# Replacements in a minibinder against a CdiI protein

The target is a CdiI C-terminal domain-containing protein from Gammaproteobacteria.

Target sequence: MKVTCKTNKIGENFSAETASRLKRYISIGDDELEIEIGKEYVVYGIELWDNSPWLYICAEPYDEYPKPFALDFFEISDKKLSSHWILKSKETHNNKNKTQFVFQEWAEDDSFYENLVNEDQTCITIFNRYKKLIDTE

Starting binder sequence: MEVERKGENRWIVYFRSKKGELVKGIAIRKGKLFFLLFFIVSDEDKNVQPVPNLSLEEAVRLALELVNQ

Computed backbone of the complex, before any changes:
């Protein structure tokens, strides 16, 4: 799955409803997100959260972990889901469902993403392996 | 709010929800923005994720609003 950035700001390009939802999670004022308009990004995972899809993307090519960005900033360039993803659905705090489409080690370990962001070398090695596989799909 | 620096651009933050739940965050600075991930430590769900904010204080305030919903 690949997406192309259509905007990197929360502004007049969104409906009032969409802007309000995004501003619940994003506080950048007039600043830009670290994604570039017109650039295509590979999606390494999807999280359905707050009734909306969030895409795990490496904004820089050498990022050791992907970060979540709202689908609202992108146009979908390649709709094919990765063959390396599995579905995980879990009831969370406040009895809401969290649904993920991510690779197995991420789906099966509730601490995987935290450990990856904290620079655990085993998690970095696993992510880099899947990154290469997904990049070549 | 308790803050522990873990690297040049990386912090662990601890704060409490309105219900008294301990929340752990990982704050990472990228330029003038912070990327904050946070988790309810006493809960099996460890992945409640805000997106980039302008300052660490603003990121924590937003995370508190989300947790206290």
């Amino acid at each position: 799955m690949k997406v192309t950035c259509k905007t990197n700001k929360i502004g007049e390009n969104f409906s009032a409803e969409t802007a309000s939802r995004l501003k619940r999670y994003i506080s950048i004022g007039d600043d830009e997100l670290e994604i570039e308009i017109g650039k295509e990004y590979v999606v390494y995972g999807i999280e359905l959260w707050d009734n909306s899809p969030w895409l795990y993307i490496c904004a820089e090519p050498y990022d050791e972990y992907p970060k979540p960005f709202a689908l609202d900033f992108f146009e979908i360039s390649d709709k094919k889901l990765s063959s390396h993803w599995i579905l995980k659905s879990k009831e969370t705090h406040n009895n809401k469902n969290k649904t993920q489409f991510v690779f197995q080690e991420w789906a099966e370990d509730d601490s995987f993403y935290e450990n990856l962001v904290n620079e655990d070398q085993t998690c970095i090695t696993i992510f880099n392996r899947y990154k290469k596989l997904i990049d070549t799909e | 709010m308790e803050v522990e620096r873990k690297g040049e651009n990386r912090w662990i933050v601890y704060f409490r929800s309105k219900k008294g739940e301990l929340v752990k965050g990982i704050a990472i600075r990228k330029g003038k923005l912070f990327f904050l991930l946070f988790f309810i430590v006493s809960d099996e769900d460890k992945n409640v994720q805000p997106v980039p904010n302008l300052s660490l204080e603003e990121a924590v305030r937003l995370a508190l609003e989300l947790v206290n919903q």

All structures and binding outcomes here are computed predictions, not laboratory measurements.

## 1. p.Ile40Asn

Problem: Is p.Ile40Asn, in binder strand 4, expected to increase affinity?

Solution: No, a decrease is expected. Neither design docks convincingly, so contacts cannot explain the cost of this polar replacement. The starting sequence remains the baseline, the best design so far.

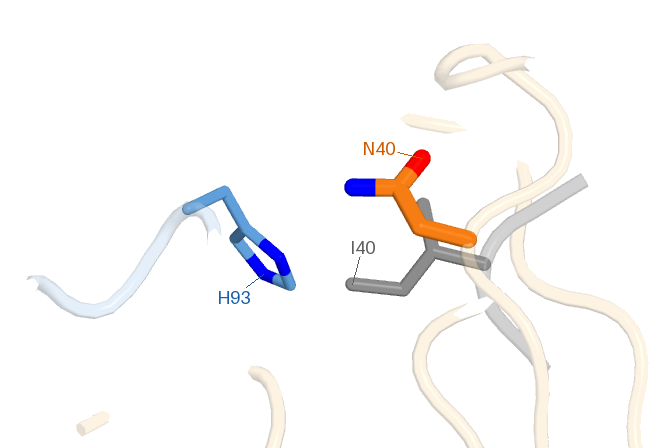
Close-up of p.Ile40Asn, with the old side chain gray, the new one orange and target His93 blue. In every panel, a dashed line is a polar contact in that particular model; the discussion ignores those that don't recur across predictions.

## 2. p.Gln49Leu

Problem: How does p.Gln49Leu, in strand 5, fare against the baseline?

Solution: It is predicted to fare about equally. The leucine rests against target Tyr25 and Trp49, whereas the baseline has no reliable placement. These aromatic partners suit a nonpolar side chain, but no advantage follows, and glutamine stays.

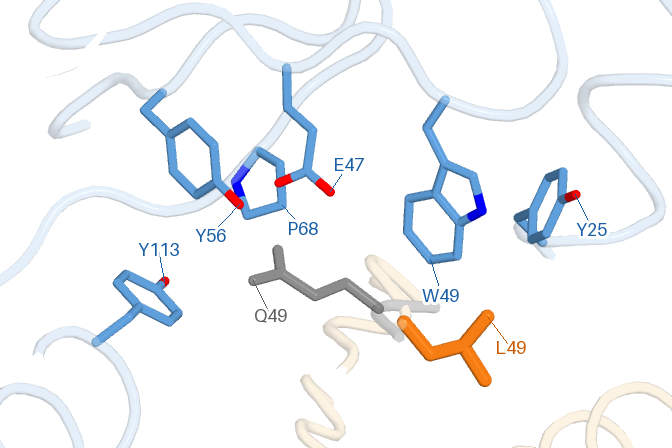
Replacement p.Gln49Leu with target Tyr25, Trp49 and Pro68.

## 3. p.Leu66Lys

Problem: Is p.Leu66Lys, in the binder's helix, an upgrade or a downgrade?

Solution: A predicted downgrade. A charge replaces a hydrophobic side chain, but with both placements uncertain, the cause remains open.

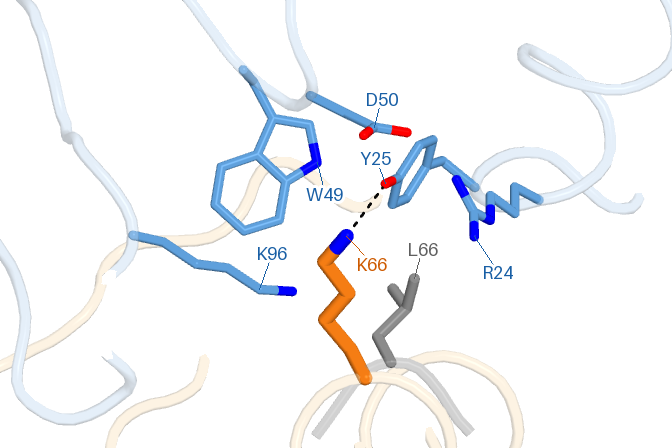
Replacement p.Leu66Lys with target Arg24, Tyr25 and Trp49.

## 4. p.Phe39Asn

Problem: Does p.Phe39Asn, in strand 4, compromise recognition of the target?

Solution: No, predicted recognition is about the same. The small amide that replaces the ring finds no consistent target partner, and the baseline stands.

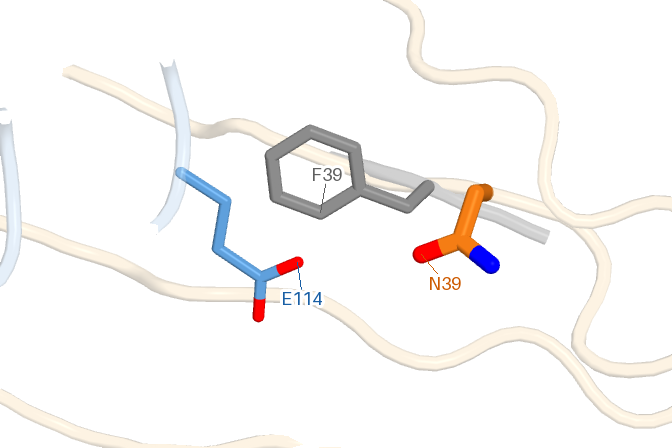
Replacement p.Phe39Asn with target Glu114.

## 5. p.Asn53Ala

Problem: Can strand 5 take p.Asn53Ala without losing binding?

Solution: Yes, binding is predicted to improve. Where the baseline has no settled placement, this variant sets alanine against target Ser27. The smaller side chain may let the strand approach that target loop more easily. This becomes the baseline.

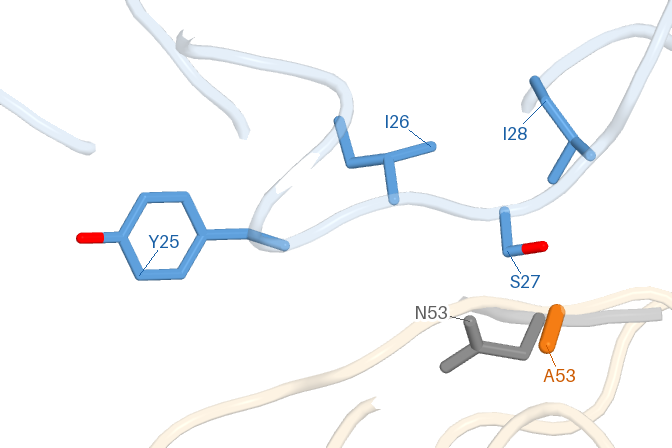
Replacement p.Asn53Ala with target Tyr25 through Ile28.

## 6. p.Lys32Leu

Problem: Is p.Lys32Leu, in a binder loop, good or bad news for binding?

Solution: Very bad news, by prediction. Lysine forms a salt bridge with target Asp31, and with leucine the binder no longer docks reliably. Losing the charge pair may contribute, as may placing a greasy group in a loop.

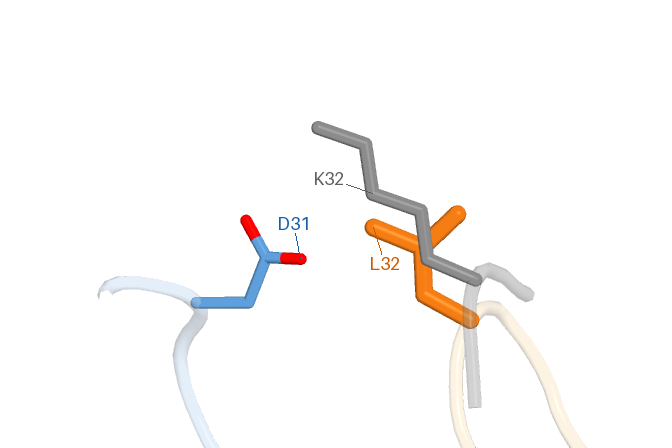
Replacement p.Lys32Leu with target Asp31.

## 7. p.Phe39Arg

Problem: Is p.Phe39Arg, in strand 4, expected to increase affinity?

Solution: Yes, a large increase is expected. Phenylalanine only leans on target Glu114; arginine keeps that contact and adds a salt bridge. Binder Lys46 also meets target Asp110. A long, positive side chain probably suits this acidic spot, consistent with neutral asparagine bringing no gain earlier. The baseline is now p.Phe39Arg+p.Asn53Ala.

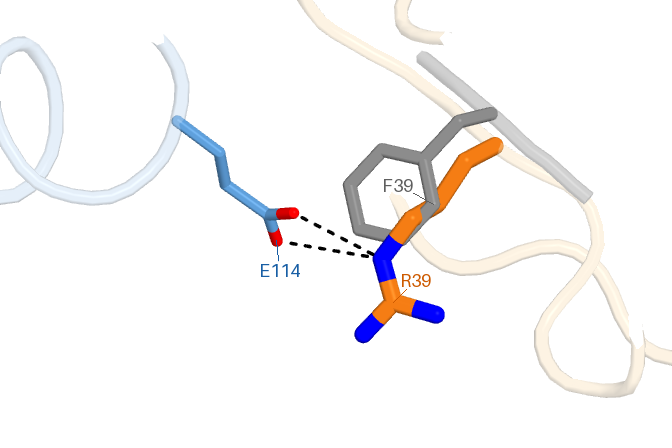
Replacement p.Phe39Arg with target Glu114.

## 8. p.Phe35Gln

Problem: How does p.Phe35Gln, in strand 4, compare with the baseline?

Solution: It is predicted to fare worse. Phenylalanine lies against target Lys67 and Pro68, while glutamine keeps only Lys67. A flexible amide is probably a poor substitute for an aromatic face against proline.

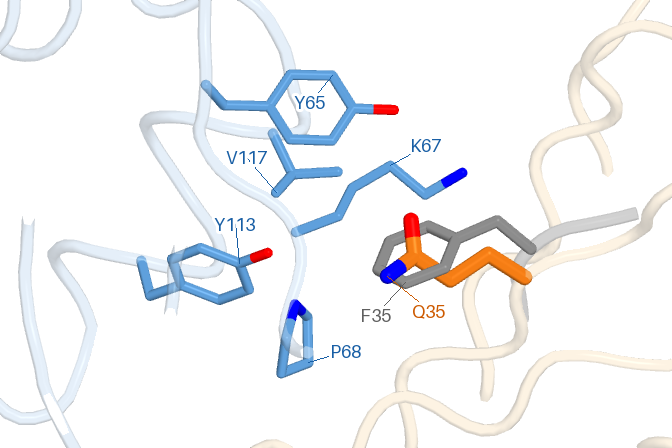
Replacement p.Phe35Gln with target Tyr65, Lys67 and Pro68.

## 9. p.Leu62Tyr

Problem: Is p.Leu62Tyr, in the helix, an upgrade or a downgrade?

Solution: A large predicted downgrade. Leucine nestles against target Arg24, Tyr25 and Ile26. Tyrosine trades Ile26 for Ser27, suggesting that its larger ring fits poorly. A new hydrogen bond from binder Glu21 to target His93 does not compensate.

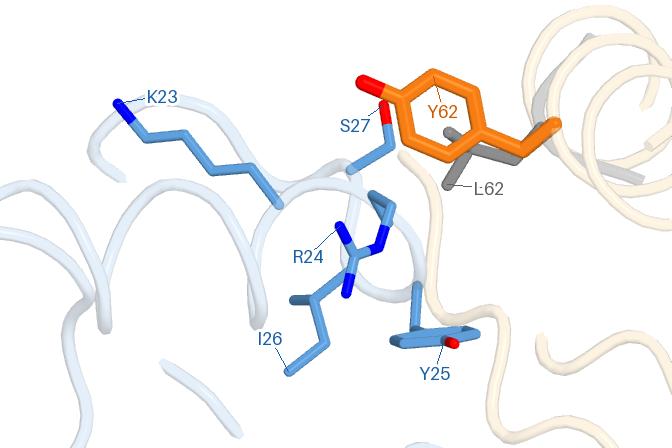
Replacement p.Leu62Tyr with target Lys23 through Ser27.

## 10. p.Ile28Tyr

Problem: Does p.Ile28Tyr, in strand 3, compromise recognition?

Solution: Yes, predicted recognition suffers badly. Isoleucine grazes target Tyr65 and Val117, and tyrosine brushes only Tyr65. Binder Phe35 and Pro50 lose target Pro68 and Trp49, respectively, while binder Lys30 nears the like-charged target Lys67. The added bulk seems to shift the wider interface.

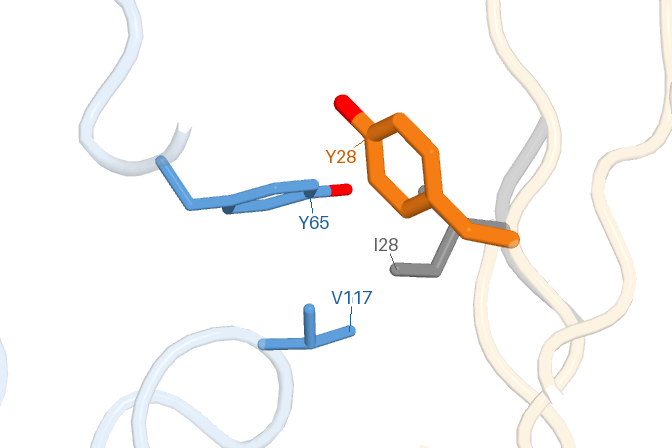
Replacement p.Ile28Tyr with target Tyr65 and Val117.

## 11. p.Phe35Trp

Problem: Can strand 4 take p.Phe35Trp without losing binding?

Solution: No, predicted binding drops sharply. Phenylalanine's fit against target Lys67 and Pro68 gives way to an uncertain placement of the whole binder. Tryptophan is also aromatic, but its double ring may be too large.

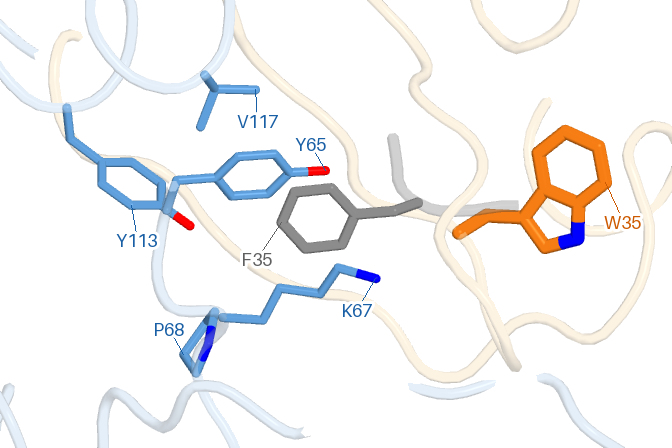
Replacement p.Phe35Trp, overlaid on the baseline's pose, with target Tyr65, Lys67 and Pro68.

## 12. p.Glu58Leu

Problem: Is p.Glu58Leu, in the helix, good or bad news for binding?

Solution: The prediction is very bad news. Glutamate hydrogen-bonds to target Ser27, which leucine merely skims. The likely cost is that a hydrocarbon side chain cannot accept the bond.

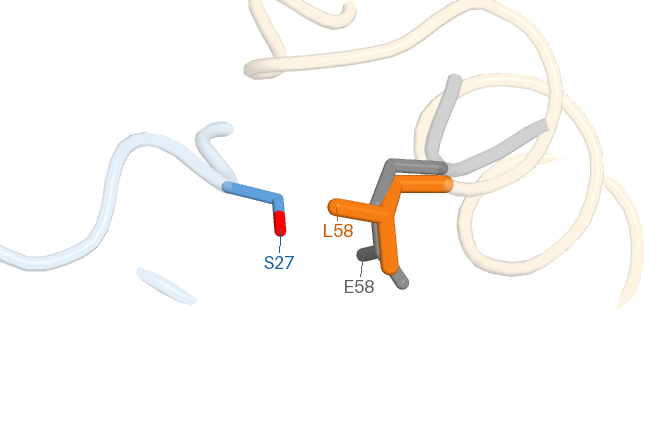
Replacement p.Glu58Leu with target Ser27.

## 13. p.Phe35Val

Problem: Is p.Phe35Val, in strand 4, expected to increase affinity?

Solution: No, a large decrease is expected. Valine holds neither target Lys67 nor Pro68. Binder Val48 gains target Tyr113, but binder Lys30 approaches the positive target Lys67. Valine is probably too short; together with glutamine and tryptophan, it suggests that both size and ring shape matter.

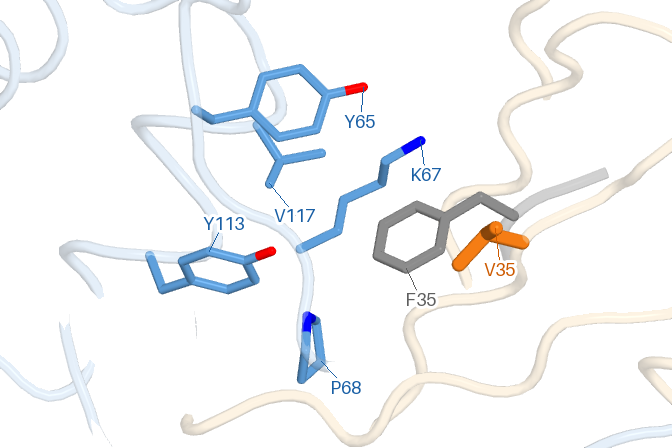
Replacement p.Phe35Val with target Lys67, Pro68 and Tyr113.

## 14. p.Glu58Thr

Problem: How does p.Glu58Thr, in the helix, fare against the baseline?

Solution: It is predicted to fare far worse. The hydrogen bond to target Ser27 fades to a glancing contact, and binder Lys30 nears target Lys67, although binder Gln69 gains a hydrogen bond to target Lys96. Polarity alone seems insufficient without glutamate's reach or charge.

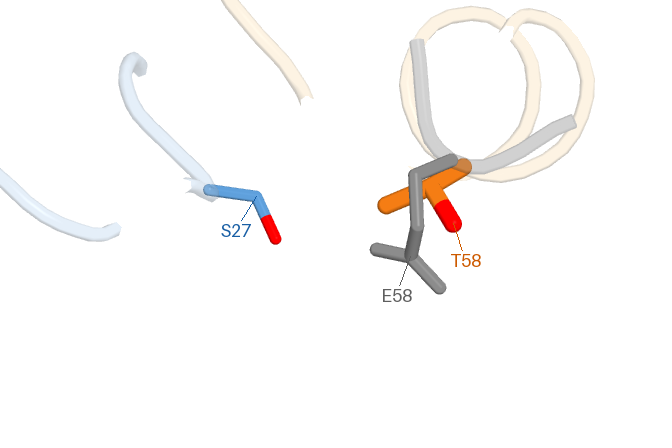
Replacement p.Glu58Thr with target Ser27.

## 15. p.Arg10Leu

Problem: Is p.Arg10Leu, in strand 2, an upgrade or a downgrade?

Solution: A steep predicted downgrade. Arginine hydrogen-bonds to the target's Val117 backbone and lies along Glu119, forming a salt bridge. Leucine only grazes target Val117 and Asn118. Losing both polar links probably outweighs the new packing of binder Ile28 against target Val117.

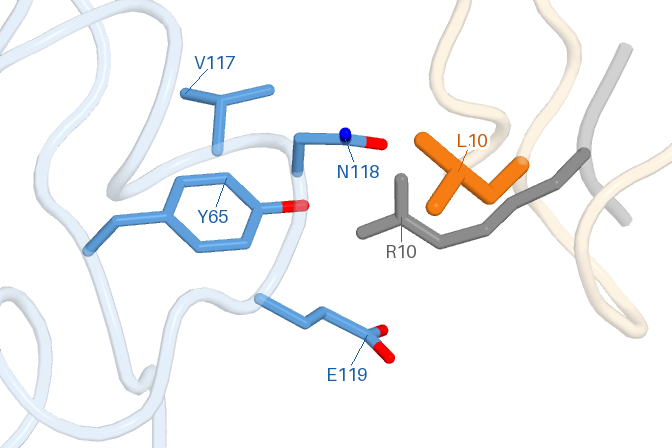
Replacement p.Arg10Leu with target Val117, Asn118 and Glu119.

## 16. p.Leu33Lys

Problem: Does p.Leu33Lys, in strand 4, compromise recognition?

Solution: Yes, modelled recognition is severely compromised. The binder's leucine touches the target's own Leu33, and with lysine no dependable docking emerges. This hydrophobic contact probably tolerates a charge poorly.

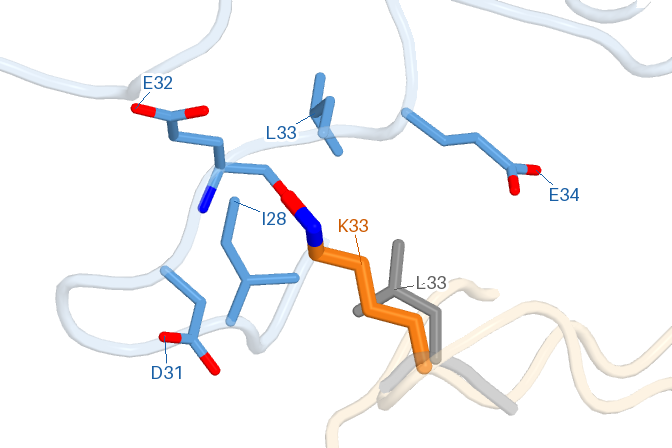
Replacement p.Leu33Lys with target Ile28, Asp31 and Leu33.

## 17. p.Leu62Asp

Problem: Can the helix take p.Leu62Asp without losing binding?

Solution: No, binding is expected to fall steeply. Aspartate swaps packing against target Arg24, Tyr25 and Ile26 for a hydrogen bond to Ser27, while binder Glu58 loses its bond to that serine. Binder Phe35 and Pro50 lose target Pro68 and Trp49, and binder Lys30 nears target Lys67. As with tyrosine, the result suggests that leucine's nonpolar shape seats the helix.

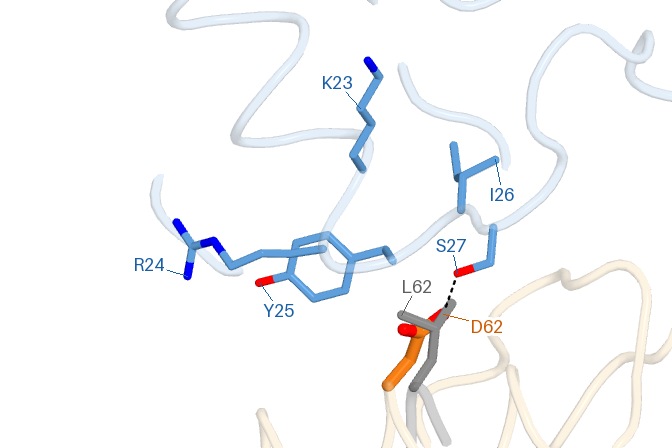
Replacement p.Leu62Asp with target Lys23 through Ser27.

## 18. p.Pro52Ile

Problem: Is p.Pro52Ile, in strand 5, good or bad news for binding?

Solution: Very good news, by prediction. Proline touches target Ile26 and shares a backbone hydrogen bond with Ser27. Isoleucine pairs with the backbones of both target Tyr25 and Ser27, and its side chain meets target Leu33. Unlike proline, it has a backbone NH to donate and favors strands, which probably improves the pairing. Binder Ile28 and Val48 also settle against target Tyr65 and Glu114, respectively, while binder Lys46 leaves target Asp110. The replacement joins the baseline.

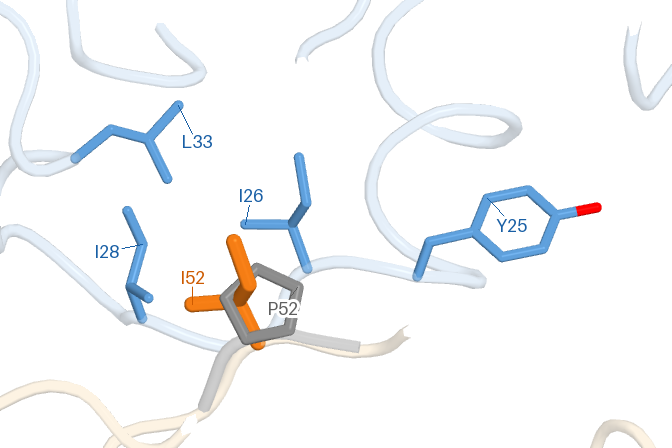
Replacement p.Pro52Ile with target Tyr25, Ile26, Ile28 and Leu33.

## 19. p.Leu54Arg

Problem: Is p.Leu54Arg, in a binder loop, expected to increase affinity?

Solution: No, little change is expected. Arginine keeps the backbone bond with target Ser27 and the contact with target Ile28, which may be what matters here. It loses target Asp31, as does binder Lys32, so that salt bridge alone may not explain variant 6. Leucine stays.

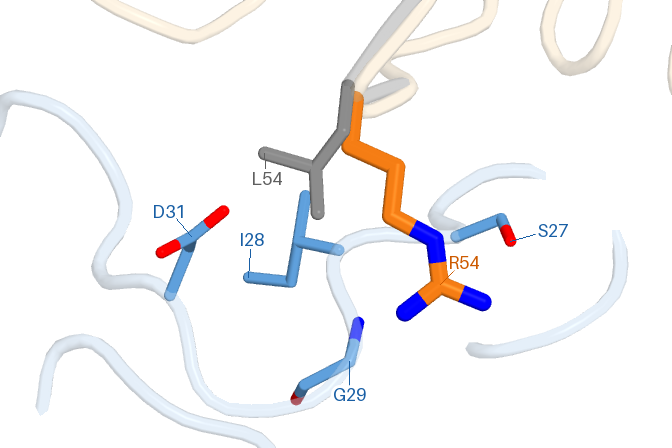
Replacement p.Leu54Arg with target Ser27, Ile28 and Asp31.

## What the target wants

The best design is p.Phe39Arg+p.Pro52Ile+p.Asn53Ala, predicted to bind far better than the start, with a confidently modelled interface.

Final sequence: MEVERKGENRWIVYFRSKKGELVKGIAIRKGKLFFLLFRIVSDEDKNVQPVIALSLEEAVRLALELVNQ

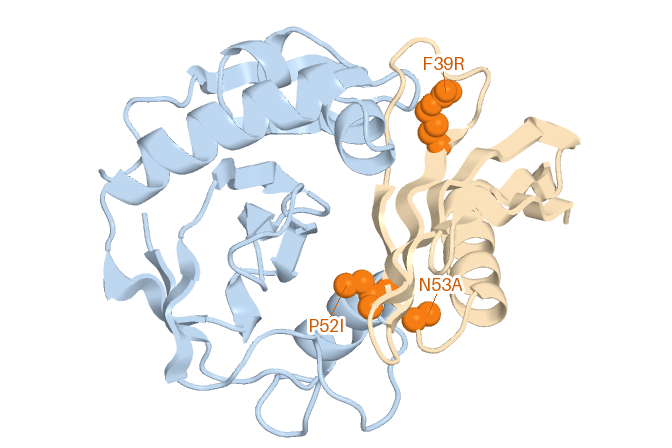
The final complex, with the target pale blue, the binder pale orange and the replaced side chains as orange spheres.

The predictions favor a binder strand that pairs with the backbone of target Tyr25 and Ser27, with isoleucine at binder position 52 and a small alanine at 53. Position 54 contributes a backbone bond and accepts leucine or arginine.

Around this strand, they favor well-sized hydrophobic side chains: binder Leu33 against target Ile28 and Leu33, binder Phe35 against target Tyr65, Lys67 and Pro68, and binder Leu62 against target Tyr25 through Ser27. Long charged side chains supply the polar links, with binder Arg10, Arg39 and Glu58 reaching target Glu119, Glu114 and Ser27, respectively. Lysine is preferred to leucine at binder position 32, near target Asp31.

In the binder, the predictions argue against proline at 52, extra bulk at 28, 35 or 62, a smaller or polar residue at 35, shorter uncharged residues at 10 or 58, lysine at 33 and aspartate at 62. Asparagine at 40 and lysine at 66 are also disfavored, though only in designs whose docking is uncertain.